# Fitting a nanobody to a DUF1488 family protein

The target is a DUF1488 family protein from Alcaligenaceae, or possibly one domain of it.

Target sequence: MGVDESVKYQISPARIIFSFHTAENQKVIAQVSLYALERLVGRELRNADMCLEAYVLHKEAIHSVVLDRRGTSDSELITVTLPDVLKIKLTANEASLDAS

Starting nanobody: QVQLVESGGGLVQAGGSLRLSCAASGRTGNIPVMAWFRQAPGKEREFVAAVDEDGNTSYADSVKGRFTISRDNAKNTVFLQMNSLKPEDTAVYYCAAVVLKDPYSPSLGDDYWGQGTQVTVSS

This is the structural model for those sequences.
């Protein structure tokens, strides 16, 4: 049985709360905002199931942001937000704040 | 519908500082994030920094520790304080904003761009 990644949708403020283990087997707890999830998938997320699915789809990118911001310190609860997603898109070489 | 106007660019010696400003005007009722991008000659536009309405920030690794983004939500204005400038920072700096279309049916907003302001760092 796989070791505990927990995932929880929170209603107010809307976000996904999650945990995972680092390569050093240290448990990390973090959050990702609704706006960040919506920007990652490119569409509105209207309920908990859609948010959970969006989290699962982009889990690696979201975890990477948490690990990068965490650095060598493990003291702060990190929330992945829109500013982080804008940075992710550039790193993935899909810098697209396109004019429509 | 929304206009972004940058200011504060110019010529500065390496090691110097500049402060960029960008004011959003027009129909600006909900701007979740404002950001700065830059484009050097012959290069693709790259992310510099962003800040959301709650003050959360993100920075490109190349500017972290030297640049500080901030915003004044009441004025819909974003600032970029650029310290310890290097010739590699020479670029046109663009202000960007995400604006929600409809406050009663929230969805992804339109993205808006300014015209850009030139920053030139000489050695």

The site has two largely helical patches: one runs from Tyr35 through Arg39 into a loop, and the other includes Leu82, Pro83, Leu86 and Lys87. The nanobody meets them with its framework and its binding loops, CDR1 to CDR3. Numbering is sequential along each chain and follows no antibody scheme.

All structures and outcomes here are computed predictions, not measurements. Each candidate is built from the current lead, initially the starting nanobody, and compared with it.

## 1. Y59V+S107L+D111N

Against the target, Y59V+S107L+D111N is predicted to perform worse than the current lead. Binder Asp111 forms a salt bridge with target Arg39, which neutral asparagine cannot do. That may contribute, but the candidate has no reliable pose in which to check.

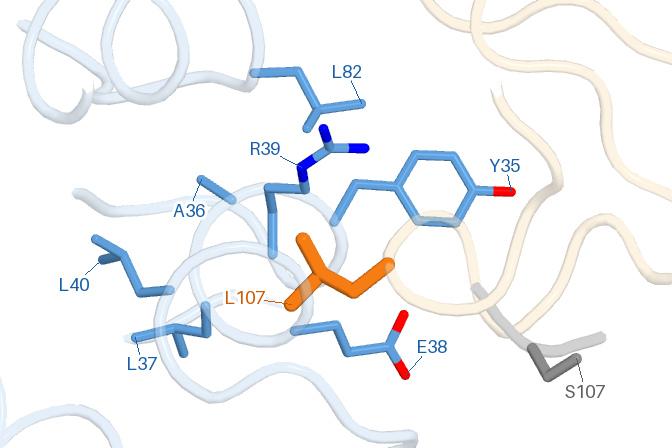
S107L overlaid on the lead's pose near target Tyr35, Glu38 and Arg39, with the old side chain gray, the new orange and the target blue. Dashes in these pictures mark polar contacts in a single prediction; the text goes by what most predictions agree on, which may be fewer bonds.

## 2. A35K+Y59R

For predicted binding, A35K+Y59R is strongly detrimental. In the lead, binder Ala35 grazes target Leu86, and the binder backbone at Tyr59 hydrogen-bonds to target Lys87. Positive charges plausibly suit neither neighbour, though their placement is uncertain.

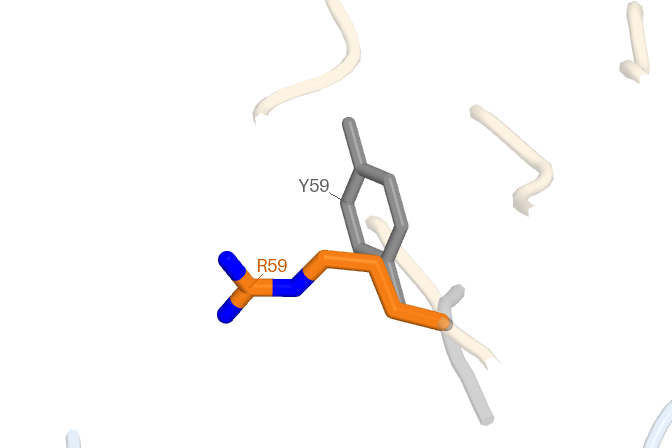
Y59R, with no target residue close enough to draw.

## 3. S58K+V98I+P106S

S58K+V98I+P106S produces much weaker predicted binding. Binder Ser58 rests against target Pro83, while the other two positions make only glancing contact. Lysine may be too long here, but no dependable pose confirms it.

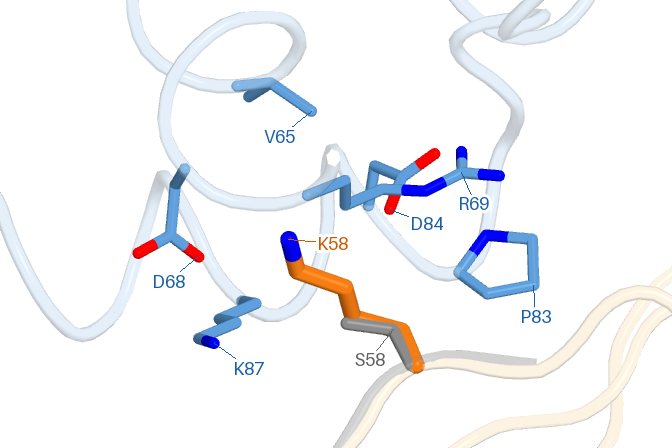
S58K overlaid on the lead's pose near target Pro83, Asp84 and Lys87.

## 4. N56S+S58M

With N56S+S58M, modelled engagement of the target wanes sharply. Binder Asn56 and Ser58, both in CDR2, lie against target Thr81 and Pro83 respectively. Shortening one and lengthening the other may spoil that fit; the new contacts are unresolved.

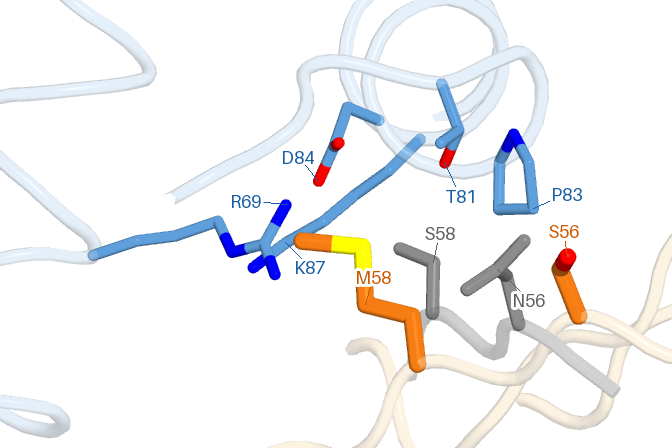
N56S+S58M beside target Thr81, Pro83 and Asp84.

## 5. A50Y+S107H+L108W

The A50Y+S107H+L108W candidate is predicted to perform far worse than the current lead. Binder Ala50 meets target Pro83, and binder Leu108 lies across target Glu38, Gly42 and Arg43. Large rings could crowd both patches, which would fit the absence of a convincing pose.

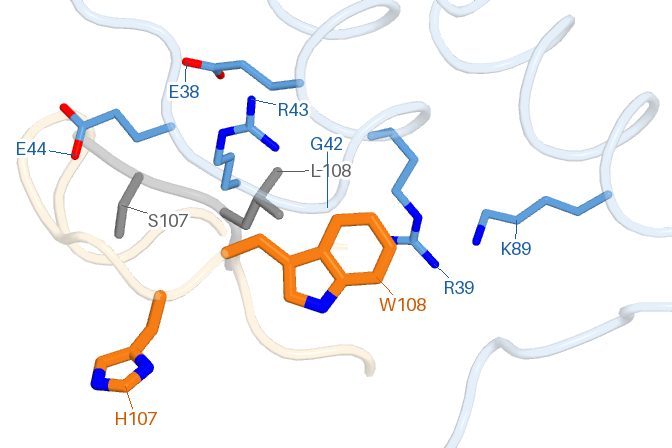
S107H+L108W overlaid on the lead's pose near target Glu38, Gly42, Arg43 and Glu44.

## 6. N30H+D52Y+S58A

N30H+D52Y+S58A is highly detrimental to computed binding. Binder Asp52 and Ser58 both touch target Pro83 in the lead. Tyrosine adds bulk there and alanine removes a hydroxyl, but these effects cannot be separated, and the resulting pose is uncertain.

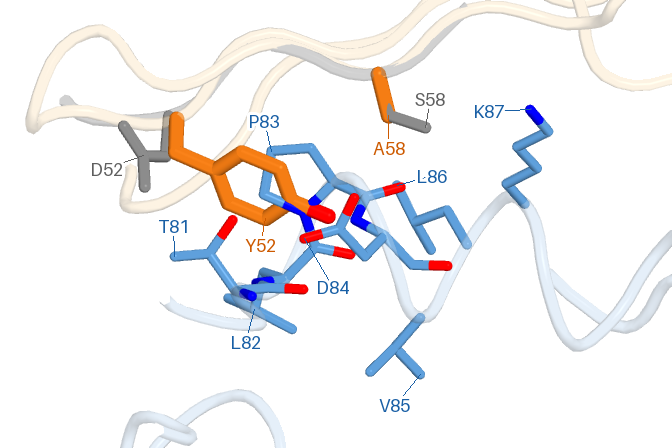
D52Y+S58A overlaid on the lead's pose along target Thr81 to Lys87.

## 7. N56R+Y59F

What N56R+Y59F produces is much weaker predicted binding, with no trustworthy pose. Phenylalanine could in principle keep the backbone bond from binder position 59 to target Lys87. Suspicion therefore leans toward the long arginine beside target Thr81, although neither edit is tested alone.

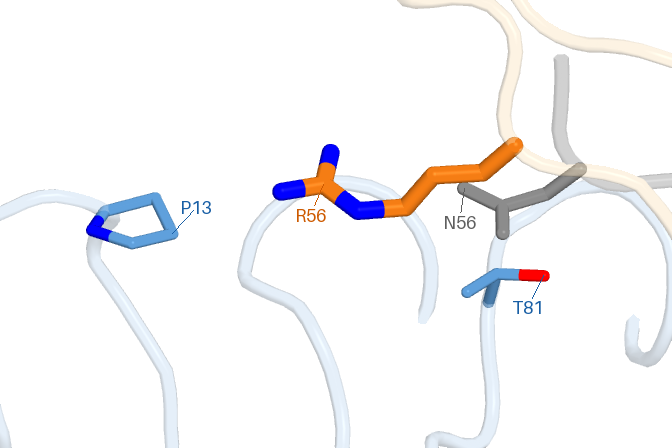
N56R with target Pro13 and Thr81.

## 8. V33W+D52S+T57Y

Predicted engagement falls steeply with V33W+D52S+T57Y. Binder Val33 in CDR1 nestles against the hydrophobic target residues Leu82, Pro83 and Leu86. Tryptophan is also hydrophobic but may be too large; where it settles is unclear.

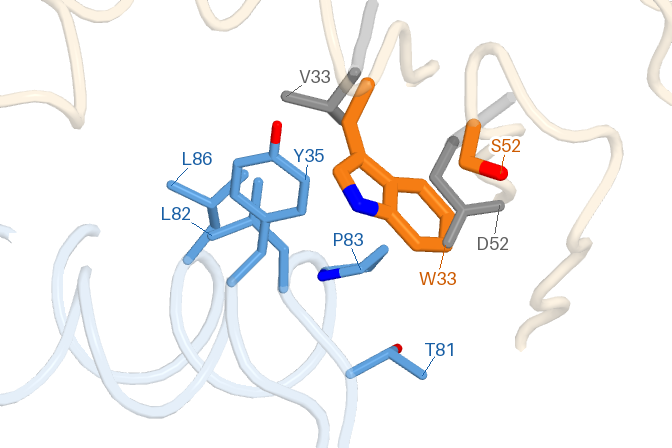
V33W+D52S near target Leu82, Pro83 and Leu86.

## 9. A35L+T57I+L100D

A35L+T57I+L100D is expected to perform far worse than the current lead. The original residues only brush the target, around Leu86, Pro83 and Tyr35, and the candidate cannot be placed reliably. The contacts do not explain so large a loss.

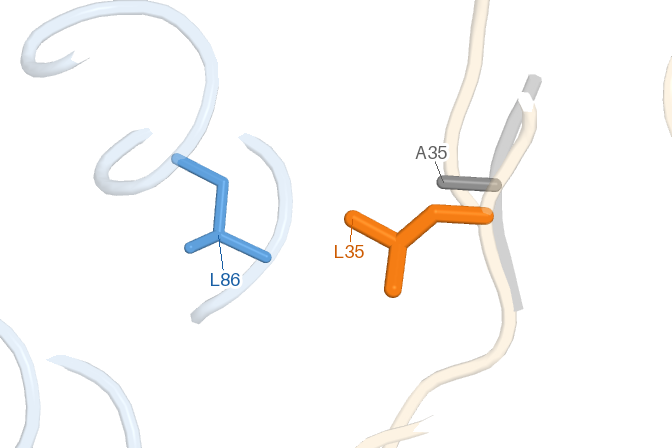
A35L beside target Leu86.

## 10. V33K+S58P+L108F

For modelled binding, V33K+S58P+L108F is severely detrimental. Lysine brings charge to the position facing target Leu82 and Leu86, proline constrains the CDR2 backbone, and phenylalanine adds bulk near target Gly42. Without a credible pose, any of these could be responsible.

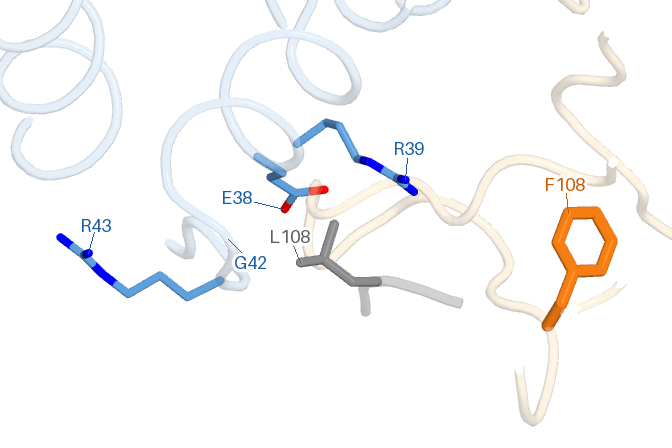
L108F overlaid on the lead's pose near target Glu38, Arg39, Gly42 and Arg43.

## 11. S58K+D110F

S58K+D110F yields much weaker predicted binding and no settled pose. Binder Asp110 has no consistent target contact to lose. As in candidate 3, lysine may crowd target Pro83 or repel target Lys87, though an effect of Phe110 on the binder's CDR3 remains possible.

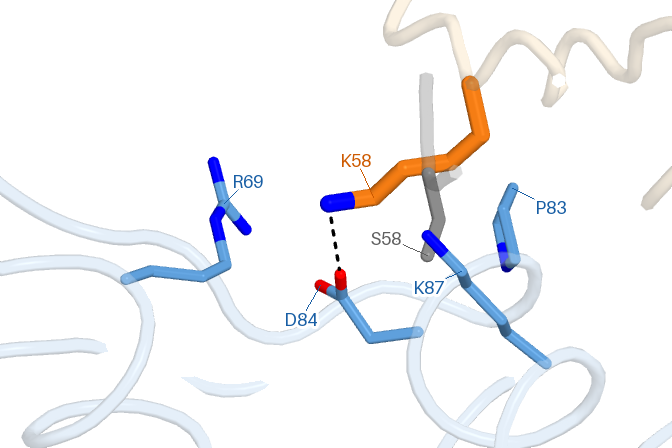
S58K near target Arg69, Pro83, Asp84 and Lys87.

## 12. N56L+S58Y

Computed engagement drops markedly with N56L+S58Y. Small polar binder residues against target Thr81 and Pro83 give way to larger, more hydrophobic ones. Their contacts are unknown, but the result suggests limited room under CDR2.

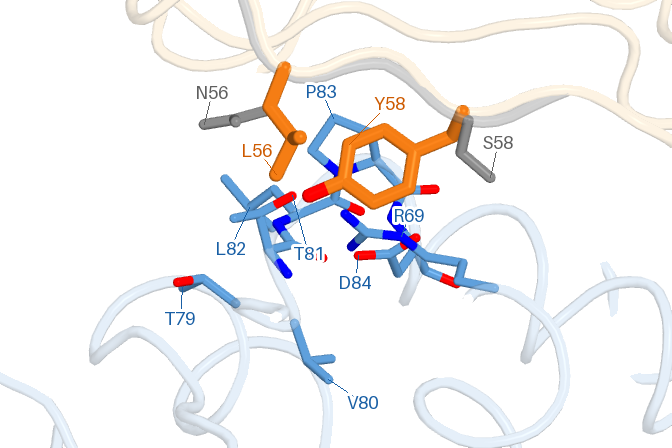
N56L+S58Y overlaid on the lead's pose along target Thr79 to Asp84.

## 13. P32T+D52E

The P32T+D52E candidate is predicted to fare far worse than the current lead. Binder Pro32 contacts target Tyr35, and binder Asp52 contacts target Pro83. Glutamate preserves the charge, so its extra length or the loss of proline's ring may matter; the pose is too uncertain to tell.

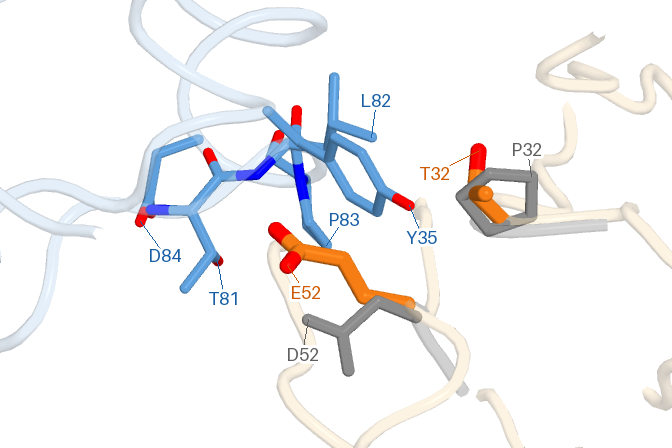
P32T+D52E overlaid on the lead's pose near target Tyr35 and Pro83.

## 14. P103R+D111T

For predicted binding, P103R+D111T is beneficial, and this candidate becomes the current lead. Binder Pro103 makes no lasting contact, whereas Arg103 hydrogen-bonds through its backbone to target Arg39. Binder Thr111 gives up both the salt bridge to that arginine and the contact with target Leu97.

The pose shifts: binder Ser58 gains a hydrogen bond to target Asp84, and binder Asn56 reaches target Pro83. Binder Pro32 and Phe47 loosen from target Tyr35 and Leu86 respectively. The gains apparently outweigh the losses, but neither edit can be credited alone.

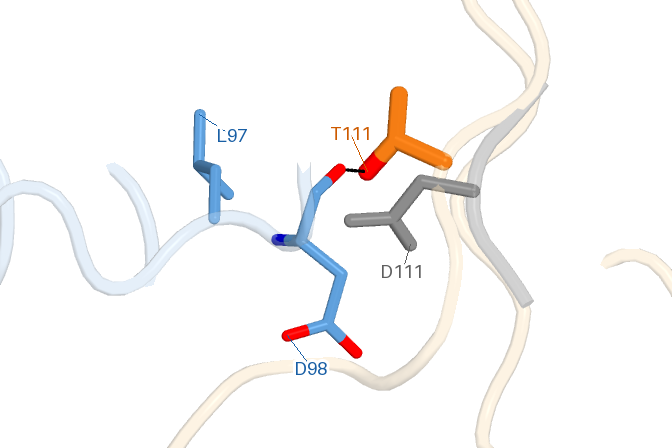
D111T near target Leu97 and Asp98, with the old binder overlaid on the new pose.

## 15. V33I+Y104F

V33I+Y104F leaves predicted binding essentially unaltered and is not carried forward. Binder Ile33 touches target Leu82 and Leu86 just as valine does. Binder Tyr104 lies along target Glu38, Arg39 and Gly42 to Glu44, contacts that phenylalanine loses. They may be dispensable, or offset by new packing between binder Thr111 and target Leu97.

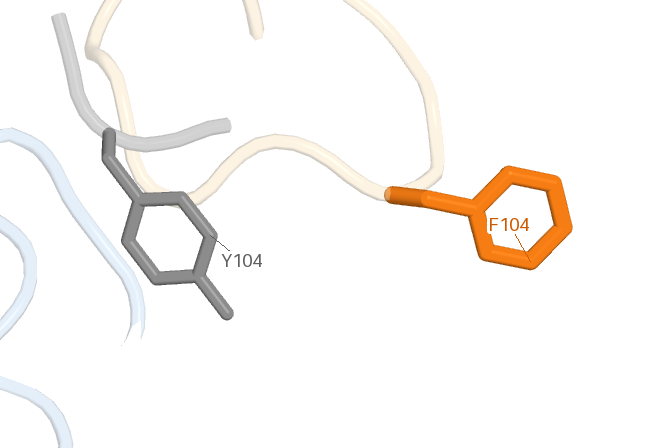
Y104F, with the old binder overlaid on the new pose and no target residue near enough to draw.

## 16. P32I+V33A+L100K

With P32I+V33A+L100K, modelled engagement intensifies, and all three edits enter the current lead. In a shifted pose, binder Ile32 presses against target Leu82, which proline only grazes. Binder Ala33 draws back from target Leu82 and Leu86, and binder Lys100 finds no steady partner. Enlarging one CDR1 residue while shrinking its neighbour may seat the loop better.

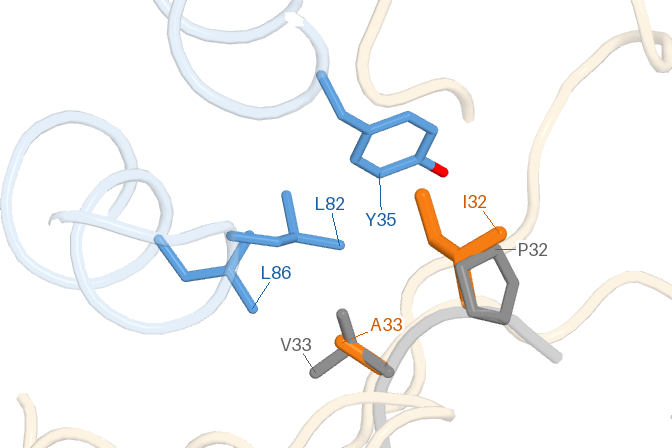
P32I+V33A with target Tyr35, Leu82 and Leu86.

## 17. V51I+T111D

V51I+T111D is predicted to perform better than the current lead and replaces it. Restoring binder Asp111 recovers the salt bridge to target Arg39, while binder position 51 only skims target Pro83 before and after. The charge pair is the likelier cause, though it is not isolated.

The pose also moves, bringing binder Ile32 onto target Tyr35 and binder Ala33 onto target Leu82. Binder Ser58 switches its hydrogen bond from target Asp84 to the backbone of target Pro83.

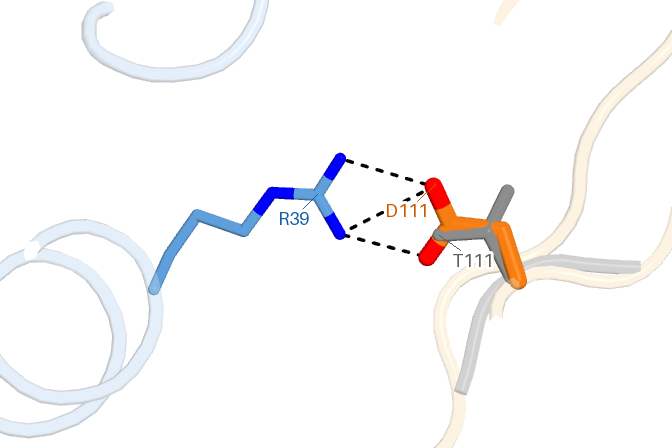
T111D beside target Arg39, with the old binder overlaid on the new pose.

## 18. S58A+K101P+P106G

S58A+K101P+P106G benefits predicted binding and is kept. Binder Ala58 loses serine's hydrogen bond but fits against target Pro83 and Lys87. S58A also appears in unsuccessful candidate 6, so the surrounding sequence seems to matter.

In CDR3, Pro101 rests on target Glu44, which lysine hardly reaches, and Gly106 forms a new backbone-to-backbone hydrogen bond with the same residue. Binder Leu108 regains target Gly42 and Arg43, while binder Lys100 loses contact with target Tyr35. Glycine's flexibility may let the loop approach more closely, but the three edits share the credit.

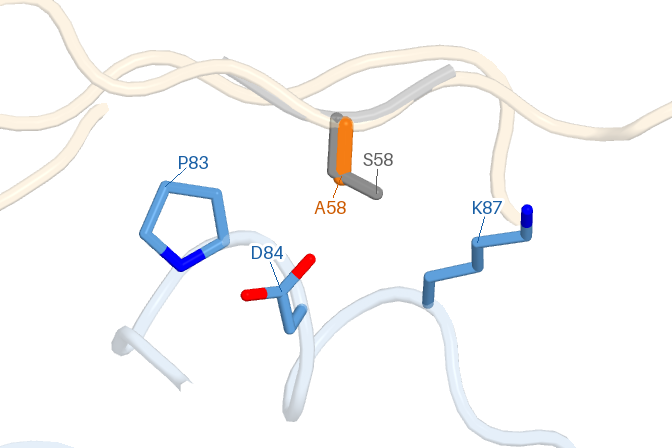
S58A with target Pro83, Asp84 and Lys87.

## What the target wants

Candidate 18 is the best design overall, with a confidently modelled interface and far better predicted binding than the start. It carries P32I+V33A+V51I+S58A+L100K+K101P+P103R+P106G.

Final sequence: QVQLVESGGGLVQAGGSLRLSCAASGRTGNIIAMAWFRQAPGKEREFVAAIDEDGNTAYADSVKGRFTISRDNAKNTVFLQMNSLKPEDTAVYYCAAVVKPDRYSGSLGDDYWGQGTQVTVSS

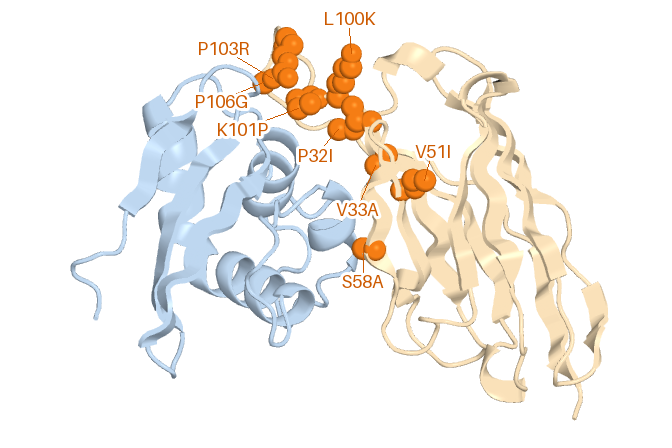
The final complex, with the target pale blue, the binder pale orange and side chains that differ from the start as orange spheres.

Over target Tyr35, Leu82, Pro83 and Leu86, the predictions favor a largely nonpolar binder surface: Ile32, Phe47 and Val98, with small alanines at 33, 50 and 58. Compact polar Asp52 and Asn56 complete the fit against target Pro83 and Thr81. Target Lys87 pairs with binder Asp61 and the Tyr59 backbone, despite the like charge of binder Lys64 nearby.

On the other patch, they favor an acidic binder residue at 111 opposite target Arg39, and leucine at 108 across target Glu38, Arg39, Gly42 and Arg43. CDR3 shape also appears important: Pro101 and the Gly106 backbone meet target Glu44, and the binder's Arg103 backbone now bonds to target Arg46.

The predictions disfavor candidates with longer or bulkier side chains at binder positions 50, 52, 56 and 58, tryptophan or lysine at 33, aromatic rings at 108, or replacements for Ala35 or Tyr59. These warnings come from combined edits, so each is an inference about the individual position.